# Fitting a nanobody to arsenate reductase

The site on this arsenate reductase from Bacteroidota posed a problem of mixed chemistry. A tryptophan lay among acidic, basic and amide side chains, so a binder had to cover a nonpolar ring while accommodating its polar neighbours.

Target sequence: MITLLHNPACSKSSCAMDYSLQFPGLAIQTRWYVQDPLSKTELQELVQKLQLPAREIVRITEKDFIAQFGTETLDEETYLDILVQQPQFLQRPILIDGNTAFIGRPPELILDYLSAKAQA

Starting nanobody: QVQLQESGGGLVQAGGSLRLSCAASGRTSSIRVMGWFRQAPGKEREFVAAVNWRNGNTYNADSVKGRFTISRDNAKNTVSLQMNSLKPEDTAVYYCAAVSRSPDSDDYSSYWGQGTQVTVSS

The predicted pose of the binder on its target:
């Protein structure tokens, strides 16, 4: 089962699309991570699968983020607590496939991954 | 399994209002989010609005913010979309959607209605 973390309210090209219809042979589910936020446990598991610091899954350059939290590096735990309360700050898109995950930036990386998976 | 049934679509003049309704049936206890998408001819399906089933928070696309209001009806398994100040660009097939997840599963299931046409004439 492949999970795509996606915000359907985002129309920007960087947010990716719901690809489930383009790949009917793949078991793809979409998590609307703003409308159905990840729990702290889910975020901890995500960071482990990504093999990245928590800072890398937060949109730290966004104007609203900077206004609330500044530009200094915060604790790992603090980033996760922010994402529990304000899931709009989660970096997107993110693809999870079993015990692995990656950030699809640029979004074409998601499409490339799914295309290769469909051929296997 | 969840089944979704839309109602309330139709023809309305620009500036007018419509109220869409969506009733869910089946295994509704696992619903986490319900909402609305729309698709105009030749365009991709786009998000309109959603409500989180547990905390009641609502979410609107920027294009409808201030004009459309999503709400849960007194029935636990029904959502409504109040559409005010309608514009010709709101013309589309409107789809109800739901996301569910069992408490003991990592799997999410998406369910879609068959759609209801909304036509806004100029």
């Amino acid at each position: 089962m492949i999970t795509l973390l996606h915000n359907p309210a985002c129309s920007k090209s960087s947010c990716a699309m719901d690809y489930s219809l383009q790949f009917p042979g793949l078991a793809i589910q979409t998590r609307w991570y703003v409308q159905d936020p990840l729990s702290k446990t889910e975020l901890q598991e995500l960071v482990q699968k990504l093999q990245l610091p928590a800072r890398e899954i937060v949109r730290i350059t966004e104007k609203d983020f900077i206004a609330q939290f500044g530009t200094e590096t915060l604790d790992e735990e603090t980033y996760l607590d922010i994402l529990v309360q304000q899931p709009q700050f989660l970096q997107r898109p993110i693809l999870i496939d079993g015990n692995t995950a990656f950030i699809g930036r640029p979004p074409e990386l998601i499409l490339d991954y799914l295309s290769a998976k469909a051929q296997a | 399994q969840v089944q979704l049934q839309e109602s309330g679509g139709g023809l309305v003049q620009a500036g007018g209002s419509l109220r869409l309704s969506c009733a869910a049936s089946g295994r509704t206890s696992s619903i986490r989010v319900m909402g609305w998408f729309r698709q105009a001819p030749g365009k991709e399906r786009e998000f309109v609005a959603a409500v989180n089933w547990r905390n009641g928070n609502t979410y609107n696309a920027d294009s409808v913010k201030g004009r459309f209001t999503i709400s849960r009806d007194n029935a636990k398994n029904t959502v409504s979309l109040q559409m005010n100040s309608l514009k010709p660009e709101d013309t589309a097939v409107y789809y109800c959607a739901a996301v569910s997840r069992s408490p003991d599963s990592d799997d999410y299931s998406s369910y879609w209605g068959q759609g209801t046409q909304v036509t806004v004439s100029s």

All structures and outcomes here were computed, and none was measured in an assay. Residues are numbered sequentially along each chain, not by an antibody scheme. A script chose the mutations, always in the nanobody, and each variant was compared with the running best, initially the starting design.

## Round 1: Ala50Gln/Tyr59Thr/Val99Leu/Asp106His

The first set, Ala50Gln/Tyr59Thr/Val99Leu/Asp106His, greatly worsened predicted binding and was dropped. In CDR2, Tyr59 had packed against the target's Val34 and Gln35 and hydrogen-bonded to the Val34 backbone, while Ala50 grazed Gln35. In CDR3, Val99 had rested on target Trp32, and Asp106 brushed target Gln29. The variant had no reliable pose, so its contacts could not identify a cause.

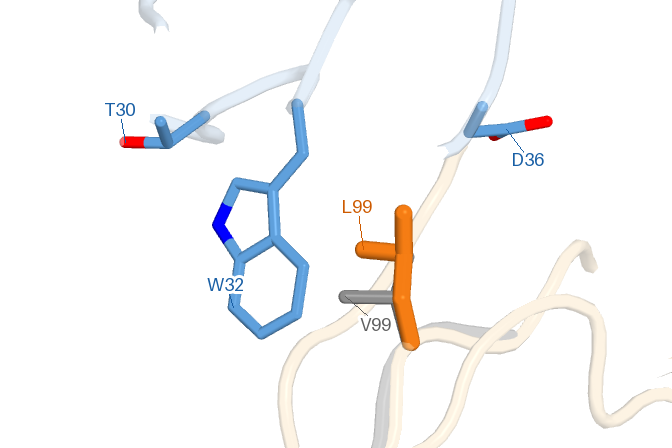
Val99Leu overlaid on the earlier pose near target Thr30, Trp32 and Asp36, with the old side chain gray, the new one orange and the target blue. Dashes in these pictures mark polar contacts in a single prediction; a bond that most other predictions lack is treated as absent in the text.

## Round 2: Asp106Asn/Ser110Gln

With Asp106Asn/Ser110Gln included, the binder was predicted to outbind the running best, and both CDR3 mutations were kept. Asn106 only brushed target Gln29, as aspartate had. Gln110 lightly touched target Thr30 and Trp32, where serine had made no steady contact. Longer reach or the loss of a negative charge may have helped, but neither was isolated.

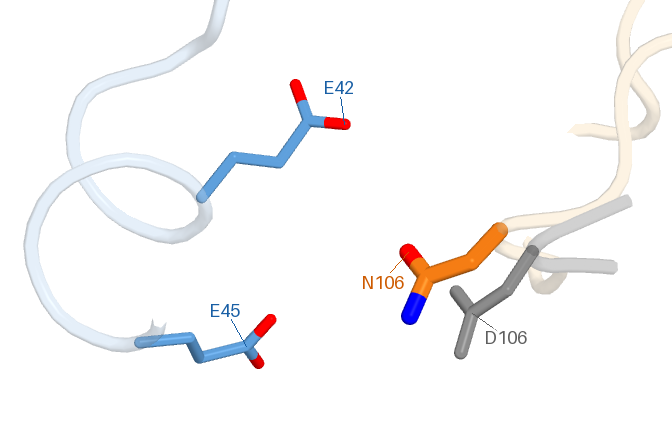
Asp106Asn with target Glu42 and Glu45.

## Round 3: Arg32Tyr/Ala97Trp

The computed verdict on Arg32Tyr/Ala97Trp was much weaker binding, and the pair was discarded. Arg32, in CDR1, had formed a salt bridge with target Asp36, which neutral tyrosine could not replace. Ala97, at the base of CDR3, had only skimmed target Trp32, and a bulky indole may not have fitted there. With no dependable pose, both explanations remained inferences.

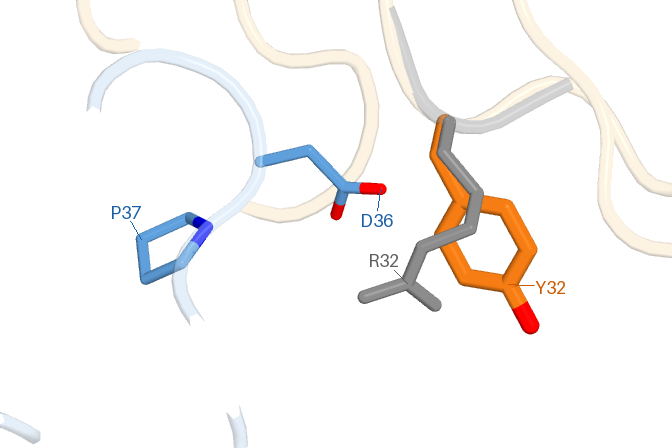
Arg32Tyr overlaid on the earlier pose beside target Asp36 and Pro37.

## Round 4: Val99Leu

After Val99Leu, the modelled affinity was higher, and leucine was carried forward. It packed on target Trp32 as valine had, and the binder's Tyr108 gained a hydrogen bond to target Asp36. Leucine's extra carbon perhaps fitted the ring better and helped settle CDR3. This suggested that the loss in round 1 had involved its companion mutations.

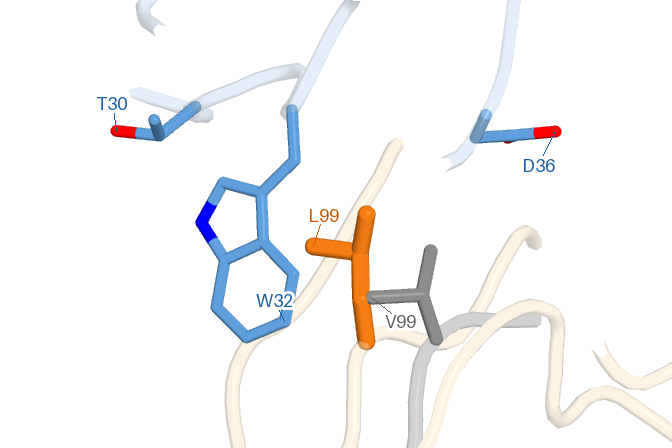
Val99Leu with target Thr30, Trp32 and Asp36.

## Round 5: Asn55Arg/Tyr59Trp/Ser100Ala/Ser105Thr

Once Asn55Arg/Tyr59Trp/Ser100Ala/Ser105Thr was made, the predicted interaction was strengthened, and all four entered the running best. Trp59 covered target Val34 and Gln35, like the tyrosine before it, but with a broader ring. Positions 55, 100 and 105 made no steady contact before or after, and the binder's Tyr108 stopped packing on target Gln29. Better coverage was plausible, but indirect effects on the loops could not be excluded.

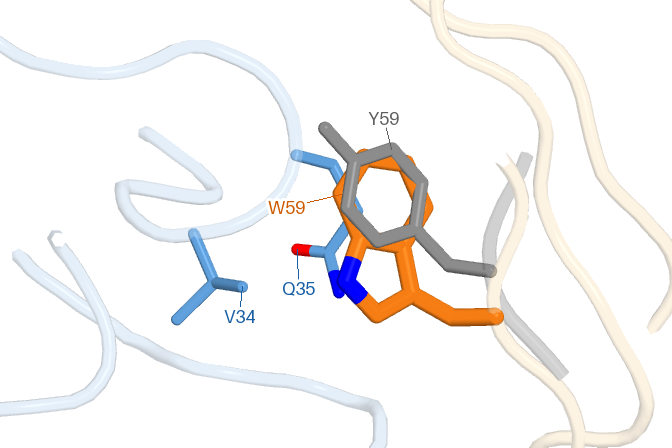
Tyr59Trp with target Val34 and Gln35.

## Round 6: Val33Arg/Asn52Gln/Leu99Pro/Tyr108Ser

The combination Val33Arg/Asn52Gln/Leu99Pro/Tyr108Ser sharply worsened modelled binding and was rejected, with no trustworthy pose. Val33, in CDR1, had nestled against target Trp32, Gln35 and Asp36. Asn52, in CDR2, had hydrogen-bonded to the Gln35 backbone, and Leu99 had covered Trp32. Tyr108 had packed on target Arg31 and Asp36, hydrogen-bonded to both, and bonded through its backbone to Gln29. So much changed at once that no single cause could be assigned.

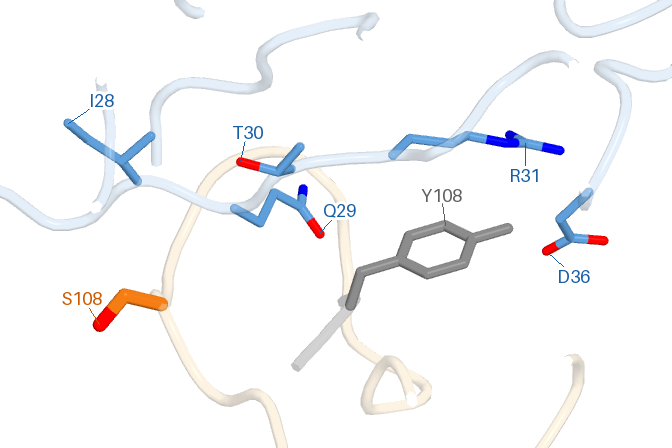
Tyr108Ser overlaid on the earlier pose near target Gln29, Arg31 and Asp36.

## Round 7: Val33Thr/Tyr108Gln

Carrying Val33Thr/Tyr108Gln, the binder was expected to fall far short of the running best, and no credible pose emerged. Threonine kept valine's shape but introduced a hydroxyl where a methyl had served the packing around target Trp32. Glutamine could still hydrogen-bond but lacked the ring that had lain against target Arg31 and Asp36. Either loss of nonpolar surface might have mattered, and neither mutation was kept.

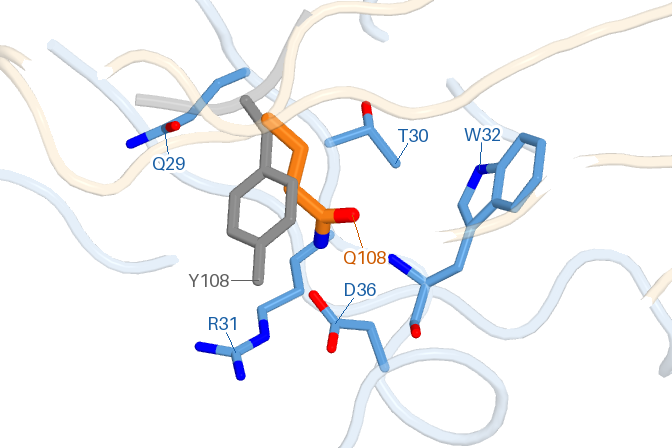
Tyr108Gln overlaid on the earlier pose near target Arg31, Trp32 and Asp36.

## Round 8: Asp107Glu

The prediction for Asp107Glu was that binding stayed about the same, so aspartate remained. This CDR3 residue had grazed target Met1 and Gln29, whereas the longer glutamate packed on Gln29. The charge was unchanged, and the added contact apparently counted for little.

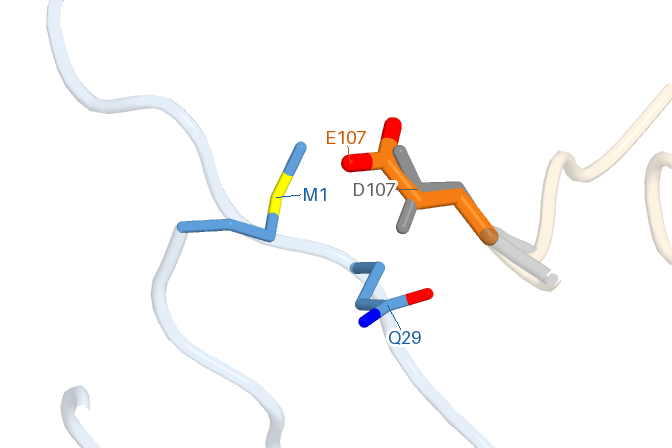
Asp107Glu with target Met1 and Gln29.

## Round 9: Ala50Ile/Asn52Ser/Leu99Ile/Tyr108Pro

After Ala50Ile/Asn52Ser/Leu99Ile/Tyr108Pro, the computed affinity was far lower, and the set was dropped. Isoleucine added bulk at position 50 beside target Gln35 and moved the branch point at position 99 over target Trp32. Serine shortened the side chain that had reached the Gln35 backbone. Proline removed both the ring and the backbone NH of Tyr108. No reliable pose was available to distinguish these possible costs.

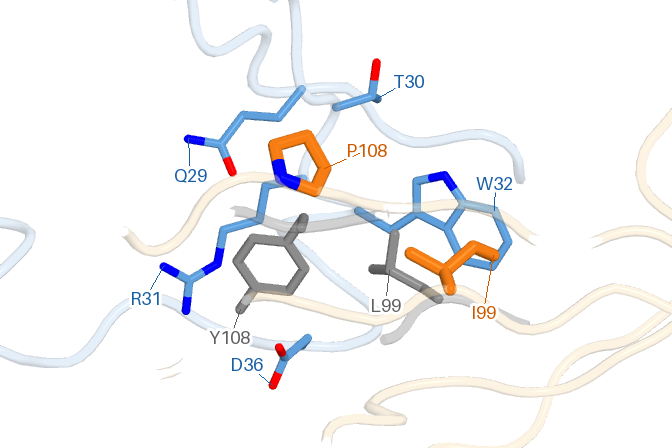
Tyr108Pro and Leu99Ile overlaid on the earlier pose near target Gln29, Arg31, Trp32 and Asp36.

## Round 10: Arg101Tyr/Gln110Ala

Once Arg101Tyr/Gln110Ala was made, the modelled interaction was severely undermined, and both were discarded. In the running best, CDR3's Arg101 formed a salt bridge with target Glu42, despite lying near the like-charged target Arg31, and Gln110 hydrogen-bonded to target Asp18. Neither replacement made steady contact. The binder's Tyr108 also left Asp36 and bonded to Glu42. Losing partners for these acids probably outweighed any relief of repulsion.

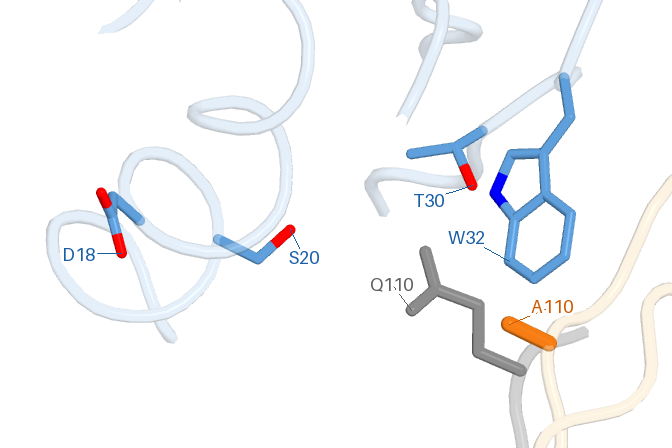
Gln110Ala with target Asp18, Ser20, Thr30 and Trp32.

## Round 11: Arg32Lys/Leu99Met

The pair Arg32Lys/Leu99Met worsened predicted binding and was not kept. Lys32 still packed on target Asp36, but the salt bridge disappeared even though the charge remained. Met99 spread beyond target Trp32 to Arg31 and Asp36, while the binder's Tyr108 lost its packing on Asp36. Methionine's wider contact did not appear to compensate.

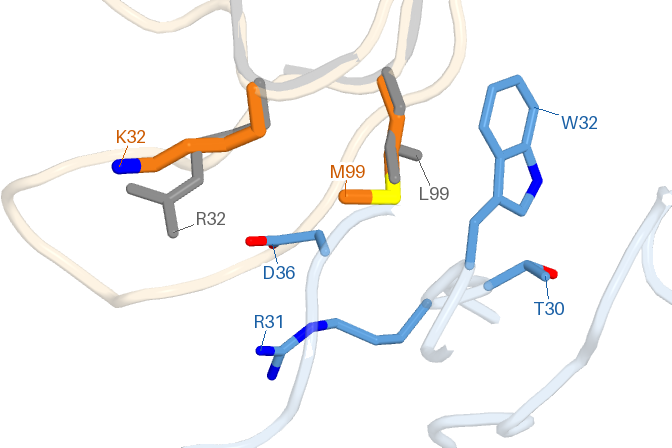
Leu99Met and Arg32Lys with target Arg31, Trp32 and Asp36.

## Round 12: Arg32Lys/Leu99Asn

With Arg32Lys/Leu99Asn, the binder was predicted to underperform the running best, which stayed in place. Asn99 kept the packing on target Trp32 and hydrogen-bonded to the Thr30 and Trp32 backbone. The binder's Ala97 and Gln110 also gained contacts with Trp32. Lys32 again touched Asp36 without a salt bridge, making it a shared suspect with round 11, although it was never tested alone.

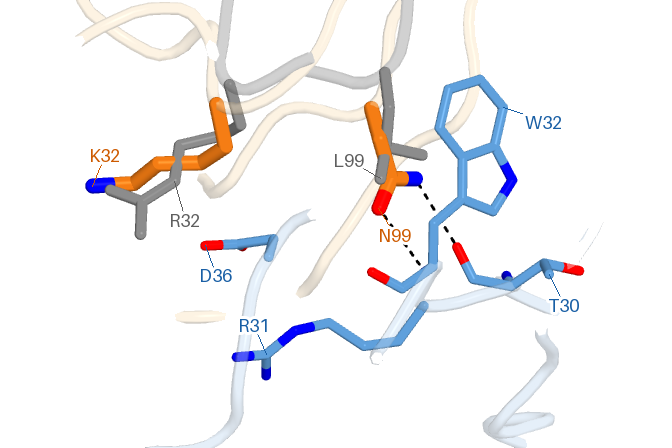
Leu99Asn and Arg32Lys with target Thr30, Trp32 and Asp36.

## Round 13: Gln110Asn

The computed effect of Gln110Asn was weaker binding, so glutamine stayed. One methylene shorter, asparagine lost the bond to target Asp18, instead packing on Thr30 and hydrogen-bonding to Gln29 and the Thr30 backbone. The binder's Ala97 and Leu99 gained packing, but Tyr108 lost its backbone bond to Gln29 and its packing on Asp36. Glutamine's length seemed to let it reach Asp18 without disturbing the loop.

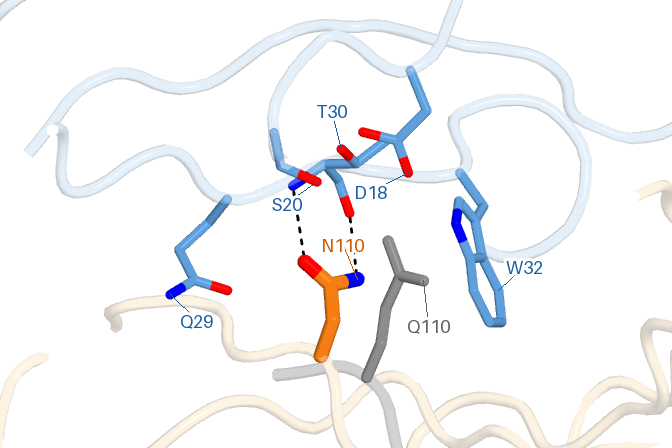
Gln110Asn with target Asp18, Gln29 and Thr30.

## Round 14: Arg32Asn

After Arg32Asn, the predicted affinity was much lower, and arginine was retained. Asn32 packed on target Asp36 and hydrogen-bonded to it, and the binder's Tyr108 regained packing on Gln29, but the salt bridge was gone. This lone mutation gave the clearest evidence that a neutral hydrogen bond could not replace the pairing of guanidinium with carboxylate.

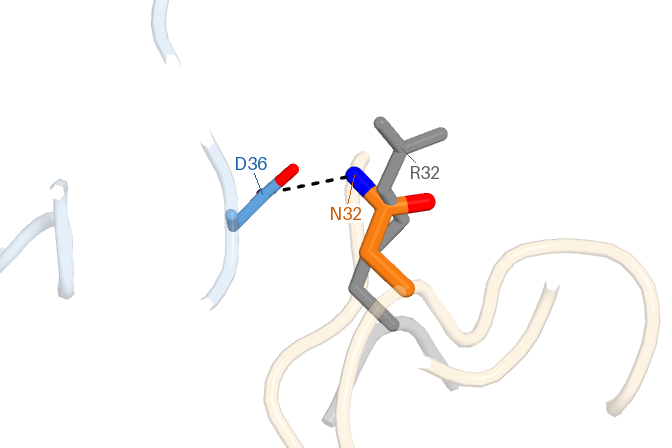
Arg32Asn with target Asp36.

## Round 15: Trp59Tyr/Gln110Tyr

Once Trp59Tyr/Gln110Tyr was made, the modelled interaction was greatly weakened, and the pair was rejected. Tyr59 kept the packing on target Val34 and Gln35 and added a bond to the Val34 backbone. Tyr110 packed on target Thr30 and Trp32 and bonded to the Thr30 backbone, but abandoned Asp18. The binder's Tyr108 traded packing on Asp36 for Gln29. The pattern resembled round 13, though the smaller ring at position 59 may also have contributed.

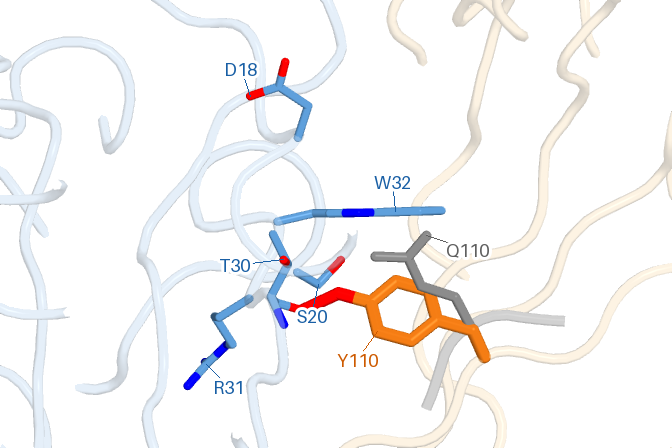
Gln110Tyr with target Asp18, Thr30 and Trp32.

## The overall best design

The best design came from round 5 and carried Asn55Arg/Tyr59Trp/Val99Leu/Ser100Ala/Ser105Thr/Asp106Asn/Ser110Gln. It was predicted to bind far better than the start, with a confidently modelled interface.

Final sequence: QVQLQESGGGLVQAGGSLRLSCAASGRTSSIRVMGWFRQAPGKEREFVAAVNWRRGNTWNADSVKGRFTISRDNAKNTVSLQMNSLKPEDTAVYYCAALARSPDTNDYSQYWGQGTQVTVSS

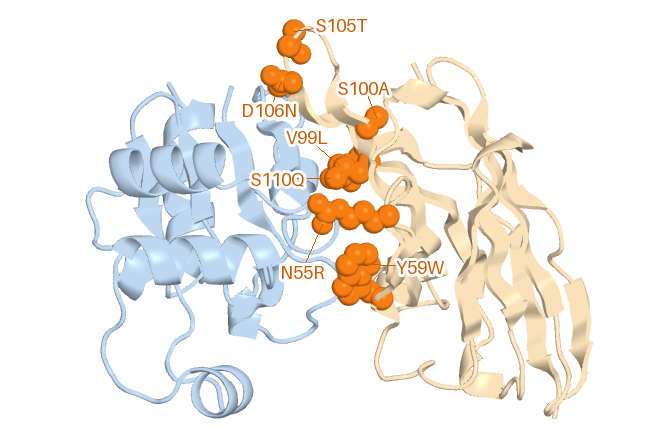
The final complex, with the target pale blue, the binder pale orange and side chains that differ from the start as orange spheres.

## What this target wants

The predictions favored nonpolar cover for the target's Trp32, supplied by the binder's Val33, Leu99 and framework Phe37. Phe37 and Phe47, neither ever mutated, also covered target Pro8, with Phe47 reaching Ala9. Binder Trp59 lay over target Val34 and Gln35, and binder Asn52 held the Gln35 backbone.

Around this core, they favored long polar side chains facing the target's acids: Arg32 for Asp36, Arg101 for Glu42 and Gln110 for Asp18. Tyr108 supplied both a ring and hydrogen bonds at target Arg31 and Asp36. Single mutations supported Arg32, Leu99 and Gln110, while the evidence for Val33, Asn52, Trp59, Arg101 and Tyr108 came only from combinations.

The predictions disfavored neutralizing position 32, shortening position 110, and every combination that replaced Tyr108. New contacts elsewhere did not rescue any variant that gave up the Asp36 salt bridge or the Asp18 hydrogen bond.